The target was bacterial 4-hydroxythreonine-4-phosphate dehydrogenase.

Target sequence: MQAELIVMLTHNDITVDNAKELFESCKDLPVRFWGFKDVGISREETIALVDLMKKNGKVTFLEVVTYSEEECLESAQLAIDAGFEYLTGTRFYPSVVELLNGTDIKYYPFVGDVGGSPVTLKGTVEEILADAKRLEGAGVSGLDLVAYRYADGDPVELAKKLVAAASADVIIAGSISSVERLRVVDDINPFAFTMGGALFDGKFAPNGDFRENLEAVVDVMASI

Starting minibinder: SEEEEKKREVQAAMDQYEKDNGYTFTDEQKAELMKKAMNLNPAGFQKYLKWYHKQFLEEQAAAQ

Predicted structure:
Amino acid sequence: MQAELIVMLTHNDITVDNAKELFESCKDLPVRFWGFKDVGISREETIALVDLMKKNGKVTFLEVVTYSEEECLESAQLAIDAGFEYLTGTRFYPSVVELLNGTDIKYYPFVGDVGGSPVTLKGTVEEILADAKRLEGAGVSGLDLVAYRYADGDPVELAKKLVAAASADVIIAGSISSVERLRVVDDINPFAFTMGGALFDGKFAPNGDFRENLEAVVDVMASI
Amino acid sequence: SEEEEKKREVQAAMDQYEKDNGYTFTDEQKAELMKKAMNLNPAGFQKYLKWYHKQFLEEQAAAQ
């Protein structure tokens, strides 16, 4: 499987209390991309966890869900201050691109009309493809697609068409919780996809812990 | 609406937390908690309430 797995140390939309311990217990596994949210973790602990991940040769992702320009700028500033390599999950603002200018941070805003609570992606496939083209011209590093939050059609059809049409890299964010969906993601072939809750909920090794679930996912990915 | 139901559930959870812990959040704290709660499931919000409350106890101790 070509797409990269981003292991999210989040459960129930919040960074878990034992994120450091889980990372340390799993850092030997062949997973390069690690991420977490700014919810449930202090600024000092965020900086420390990023430093730990980078010292172990890992690529670091800040995933947020922010809609206002002020929140998106705060998220971008946290990514700068903590040394994250990727920022995902903002609505797009040109001011975020300007703030990240001169940094090595790769910016992946939401593509399409993303909002609400819970998070919802709206729009026709045509509108979302046009939005991707707009973002590509605006200096983003890639696109964050909340495919399984798509309200206006088939998430798989949308993801396939977007990945095929976009010149920018696409991350499929969330809800990859079965071997069948891993096979679908492989067929779509995005740059990367996120997984968090499925590892905590035992979706790949029901009698196993987080590490055993992650091992099961790695094994499935190797066999595809 | 689903959003209105979510807000009612969050308000009830905050009220129950205050009762159980003998603590009263300020209006500003409640607004911040509500904003974050909208992107958390119920189990996540309970963890966030606990974490949030702990931050203010630690801040109060440090200010002495």

All structures and binding effects here were computed, not measured.

Step 1 tried Lys35→Met + Leu40→Pro + Lys47→Tyr in the binder, and the predicted verdict was detrimental. The mutations removed positive charges from helices 2 and 3 and put a rigid proline in the loop between them. Neither the start nor the variant could be placed reliably on the target, so contacts offered no explanation. The start remained the current lead.

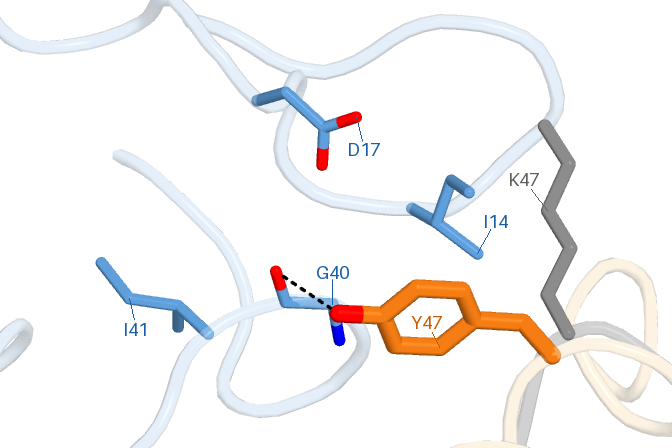
Lys47→Tyr near target Ile14, Asp17, Gly40 and Ile41, with the old binder laid onto the new pose (old side chain gray, new one orange, target residues blue). The close-ups each come from a single predicted structure, whose polar contacts are dashed; the text counts only contacts that most of the models share.

In step 2, the prediction was that, should the binder carry Lys35→Glu + Met38→His + Tyr48→Met, its affinity would fall. Helix 2 had a charge reversed and a greasy side chain made more polar, while helix 3 lost an aromatic ring. The binding mode stayed uncertain, and the set was dropped with no single culprit.

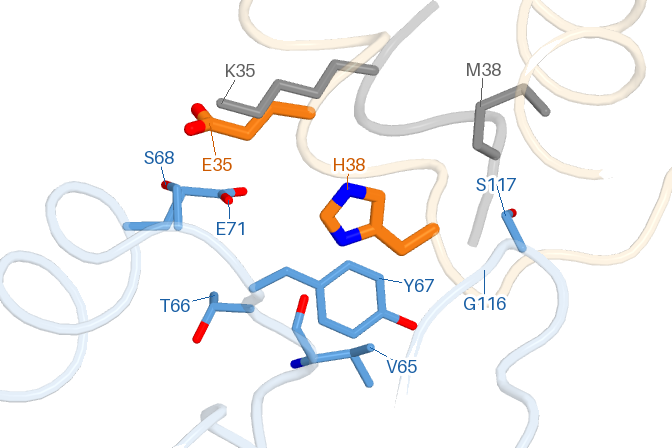
Met38→His and Lys35→Glu near target Val65, Tyr67, Glu71 and Ser117.

In step 3, it seemed from the modelling that Gly44→Ser, placed alone in the current lead, was unfavorable to binding. It added a small hydroxyl-bearing side chain early in helix 3, but there was no trustworthy pose to show why that hurt. Glycine stayed.

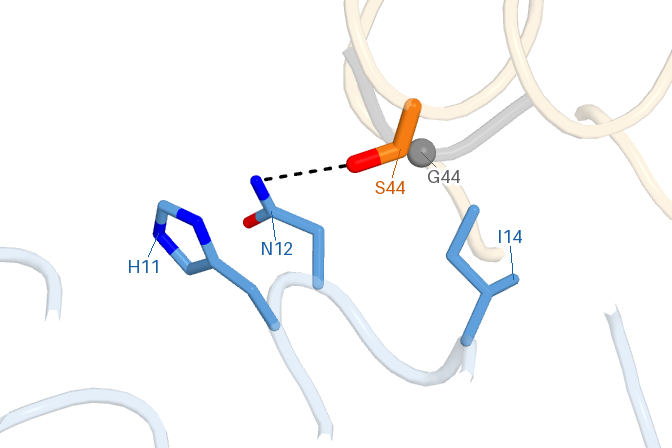
Gly44→Ser near target His11, Asn12 and Ile14.

Step 4's binder, with Lys36→Glu + Ala43→Ser + Trp51→Tyr, was expected to bind less avidly than the current lead. It reversed a charge in helix 2 and gave helix 3 a serine hydroxyl and a smaller aromatic ring. Again there were no dependable contacts to read, and nothing was kept.

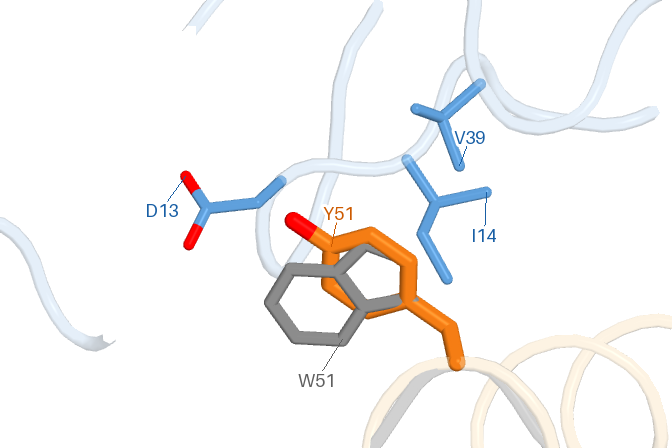
Trp51→Tyr near target Asp13, Ile14 and Val39, with the old binder laid onto the new pose.

A quick pass on Asn41→Gly + Ala43→Leu + Gly44→Ser in step 5 predicted that it hurt binding. This set allowed the loop more freedom and added bulk at the start of helix 3. Its placement on the target was unresolved, leaving the loss unexplained, and it was discarded.

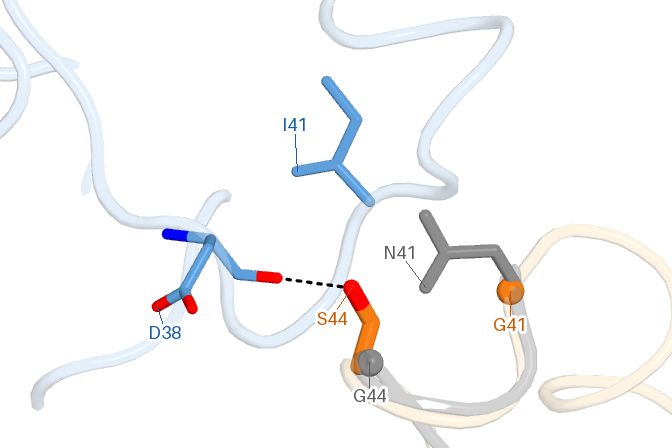
Asn41→Gly and Gly44→Ser with target Asp38 and Ile41, the old binder laid onto the new pose.

When it came to Lys36→Val + Asn41→Val + Gly44→Tyr in step 6, computed binding got worse. Extra hydrophobic surface in and around the loop produced no convincing pose, so the start was still the current lead.

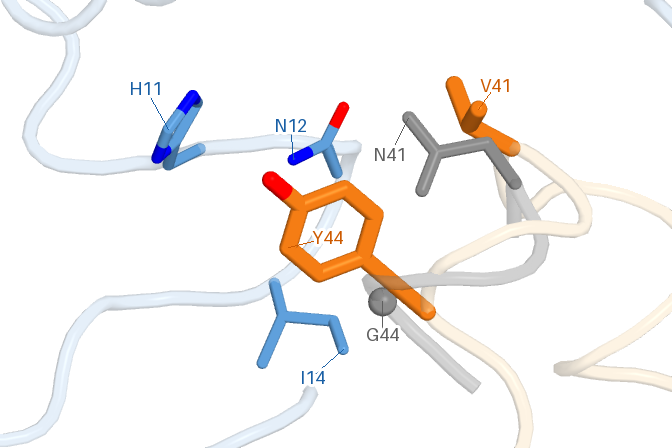
Asn41→Val and Gly44→Tyr near target His11, Asn12 and Ile14.

Step 7 tried Arg8→Ala + Ala43→Glu + Lys47→Glu, and the predicted verdict was beneficial. The binder now took up a well-defined position. In helix 3, Glu43 rested against target Asn12 and Glu47 against target Ile14, while Ala8 in helix 1 made no lasting contact. Glutamate can pack through its methylene groups and leave its carboxylate in water, which may have suited Ile14. All three mutations also made the binder more negative, but neither glutamate formed a salt bridge, and no mutation could be credited alone. All three went forward.

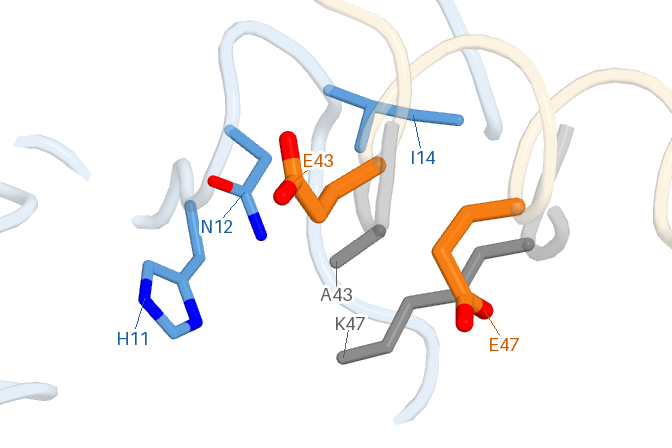
Lys47→Glu and Ala43→Glu near target His11, Asn12 and Ile14.

In step 8, the prediction was that affinity would rise should the binder carry Lys6→Tyr + Asn41→Gly + Gly44→Ser. In helix 1, Lys6 had only grazed target Ser117, whereas Tyr6 packed against it. In the loop, Asn41 gave up its hydrogen bond and packing with target Asn12, and Gly41 just brushed target Ser117 and Pro118. Gly44 had hardly reached target Asn12 and Ile14, but Ser44 hydrogen-bonded to the Asn12 backbone and to target Asp13. Elsewhere, binder Asn39 gained a hydrogen bond to target Glu71, while binder Leu40 and Tyr48 lost their packing against target Asp13 and Ile14, respectively.

This became the current lead. Ser44 had lost alone in step 3 and alongside Gly41 and Leu43 in step 5, so any benefit from it probably depended on the rest of the binder holding its hydroxyl near a partner.

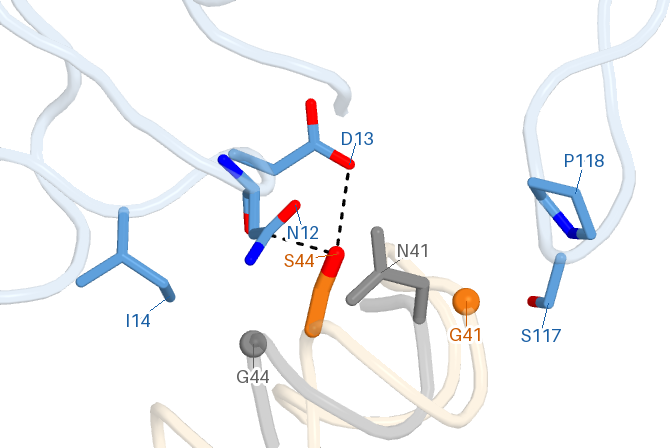
Gly44→Ser and Asn41→Gly with target Asn12, Asp13, Ile14, Ser117 and Pro118.

In step 9, Trp51→Met, modelled in the current lead, seemed unfavorable to binding. From helix 3, Trp51 had packed against target Gly40 and Ile41 and hydrogen-bonded to the Gly40 backbone. Met51 lay against target Ile14 and Gly40, but lost both the hydrogen bond and the Ile41 contact. A glycine leaves its backbone accessible, which likely suited the flat indole and its NH donor. New packing between binder Ser44 and target Asp13 did not make up the difference, and tryptophan stayed.

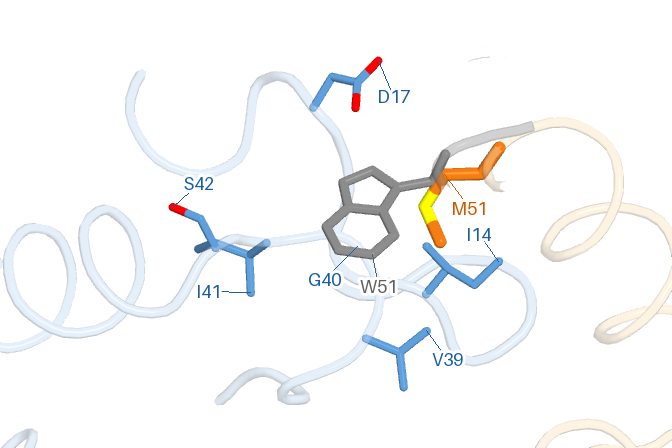
Trp51→Met near target Ile14, Val39, Gly40 and Ile41.

Step 10's binder, with Tyr6→Lys + Leu40→Gln + Ser44→Lys, was expected to bind far less avidly than the current lead. Previously, Tyr6 had leaned on target Ser117, Leu40 had skimmed target Asp13 and Ser117, and Ser44 had hydrogen-bonded to target Asn12 and Asp13. The variant could no longer be placed reliably and was rejected. A long lysine may not have fitted where serine sat, though this step could not apportion the blame.

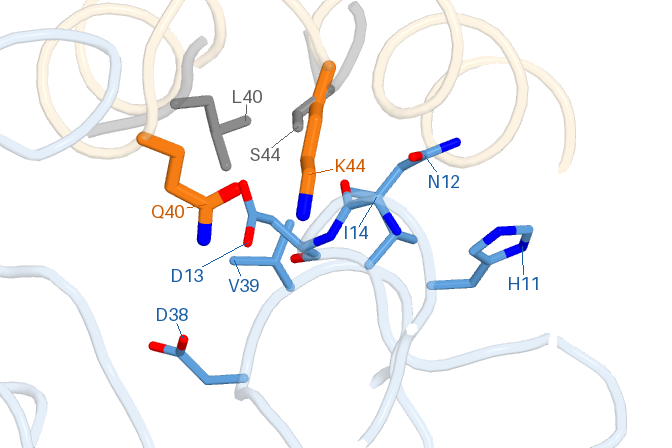
Ser44→Lys and Leu40→Gln near target Asn12, Asp13, Ile14 and Val39, with the variant laid onto the earlier design's pose.

A quick pass on Leu40→Met in step 11 predicted that it helped binding. This binder loop position went from faint contact with target Asp13 and Ser117 to faint contact with target Val39, Ser117 and Pro118. Meanwhile, binder Ser44 lost its hydrogen bond to target Asp13. Unbranched, flexible methionine may have fitted more easily between the target's loops, but such light contacts did not fully explain the gain. Met40 joined the current lead.

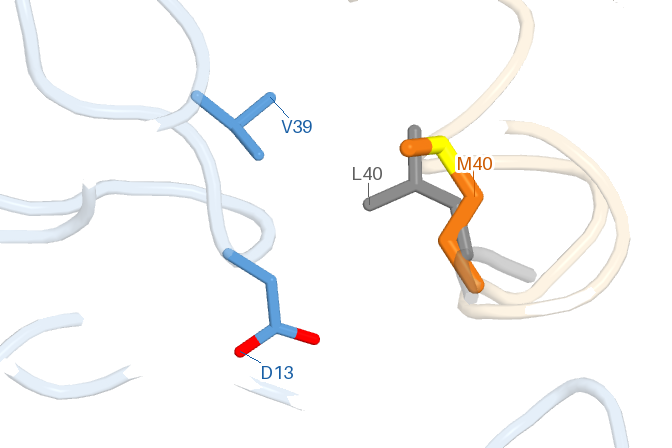
Leu40→Met near target Asp13 and Val39.

When it came to Gln60→Glu in step 12, computed binding stayed about where it was. Neither residue made a persistent target contact from the far end of helix 3, so the added charge presumably had little to act on. Gln60 was retained.

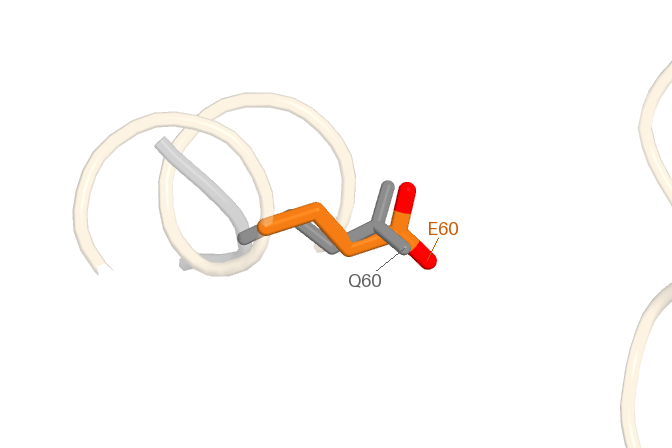
Gln60→Glu, with no target residue close enough to draw.

Step 13 tried Trp51→Thr, and the predicted verdict was severely detrimental. Tryptophan's hydrogen bond to target Gly40 and its packing against target Gly40 and Ile41 gave way to a complex with no dependable pose. Threonine was probably too short to preserve even the packing that methionine had managed, and its β-branching is also less suited to a helix. Trp51 stayed.

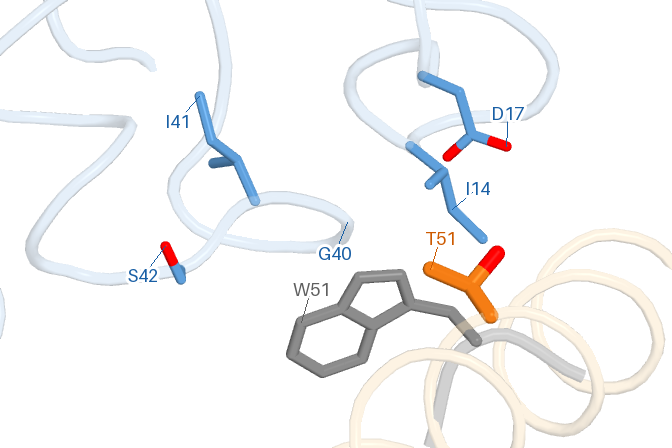
Trp51→Thr near target Ile14, Gly40, Ile41 and Ser42.

In step 14, the prediction was that, should the binder carry Phe56→Ala, its affinity would rise. The contacts did not explain this, since neither side chain steadily engaged the target from this part of helix 3. Removing the large ring might have changed how the binder's own helices settled. Ala56 was carried forward.

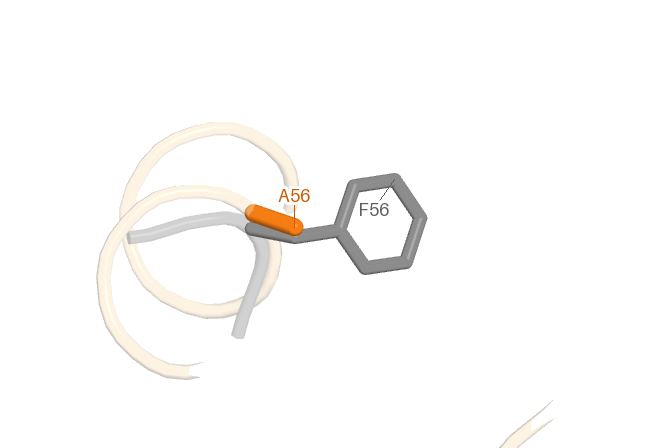
Phe56→Ala, with no target residue near enough to show.

In step 15, it seemed from the modelling that Met40→Ile was strongly unfavorable to binding. In the current lead, binder Met40 was by now packed against target Val39, but with isoleucine the whole pose became uncertain. Leucine had also fared worse than methionine, so hydrophobicity alone was evidently not enough. Branching, particularly right beside the backbone, may have crowded the loop or shortened its reach. Methionine was kept.

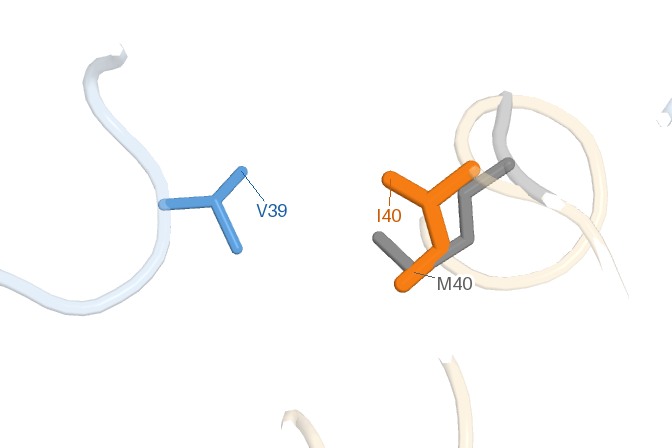
Met40→Ile near target Val39.

Step 16's binder, with Tyr6→Lys, was expected to bind far less avidly than the current lead. Tyr6 had rested against target Ser117, and without it the binder had no well-defined placement. A broad ring likely offered that target loop a better surface than a mobile, charged chain did. This isolated the value of Tyr6 in this background and suggested that it had contributed to the outcomes of steps 8 and 10. The reversion was dropped.

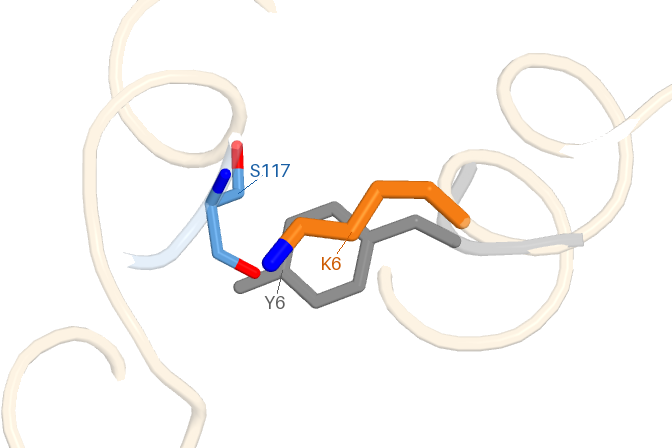
Tyr6→Lys near target Ser117, with the variant laid onto the earlier design's pose.

The best design overall came from step 14 and carried Lys6→Tyr + Arg8→Ala + Leu40→Met + Asn41→Gly + Ala43→Glu + Gly44→Ser + Lys47→Glu + Phe56→Ala. It had a confidently modelled interface and was predicted to bind far better than the start.

Final sequence: SEEEEYKAEVQAAMDQYEKDNGYTFTDEQKAELMKKAMNMGPESFQEYLKWYHKQALEEQAAAQ

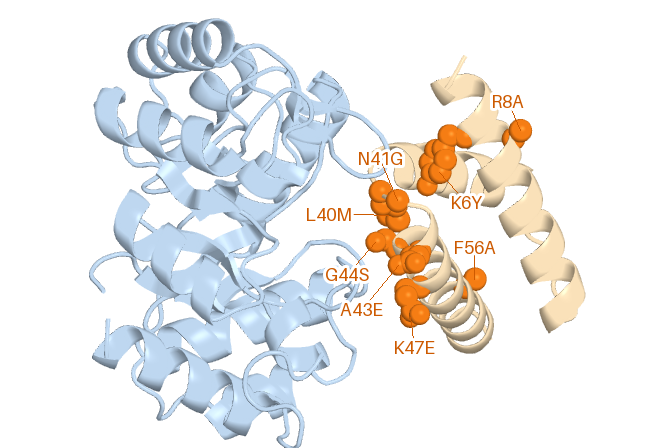
The whole final complex, with the target pale blue, the binder pale orange and side chains that differ from the start as orange spheres.

For a binder against this target, the predictions most clearly favored three side chains, each tested alone. Position 51 wanted tryptophan, to cover target Gly40 and Ile41 and hydrogen-bond to the Gly40 backbone. Position 6 wanted a tyrosine against target Ser117, and position 40 an unbranched methionine against target Val39. In helix 3, the favored design also had a small polar Ser44 bonding to the backbone of target Asn12, Glu47 lying against target Ile14, and aromatic Tyr48 against target Val39, though their separate contributions to this interface were not established.

Helix 2 supplied the rest through unchanged residues. Positively charged Lys35 formed a salt bridge with target Glu70 and packed against target Glu71, and the Met38 backbone hydrogen-bonded to target Ser117. Polar Asn39 hydrogen-bonded to target Glu71 and the Val65 backbone while nestling against target Val65 and Tyr67.

The predictions argued against shrinking binder position 51, branching position 40 or restoring lysine at position 6, and less certainly against a bulky residue at position 44. Away from the interface, they preferred alanine to phenylalanine at position 56 and were indifferent between glutamine and glutamate at position 60.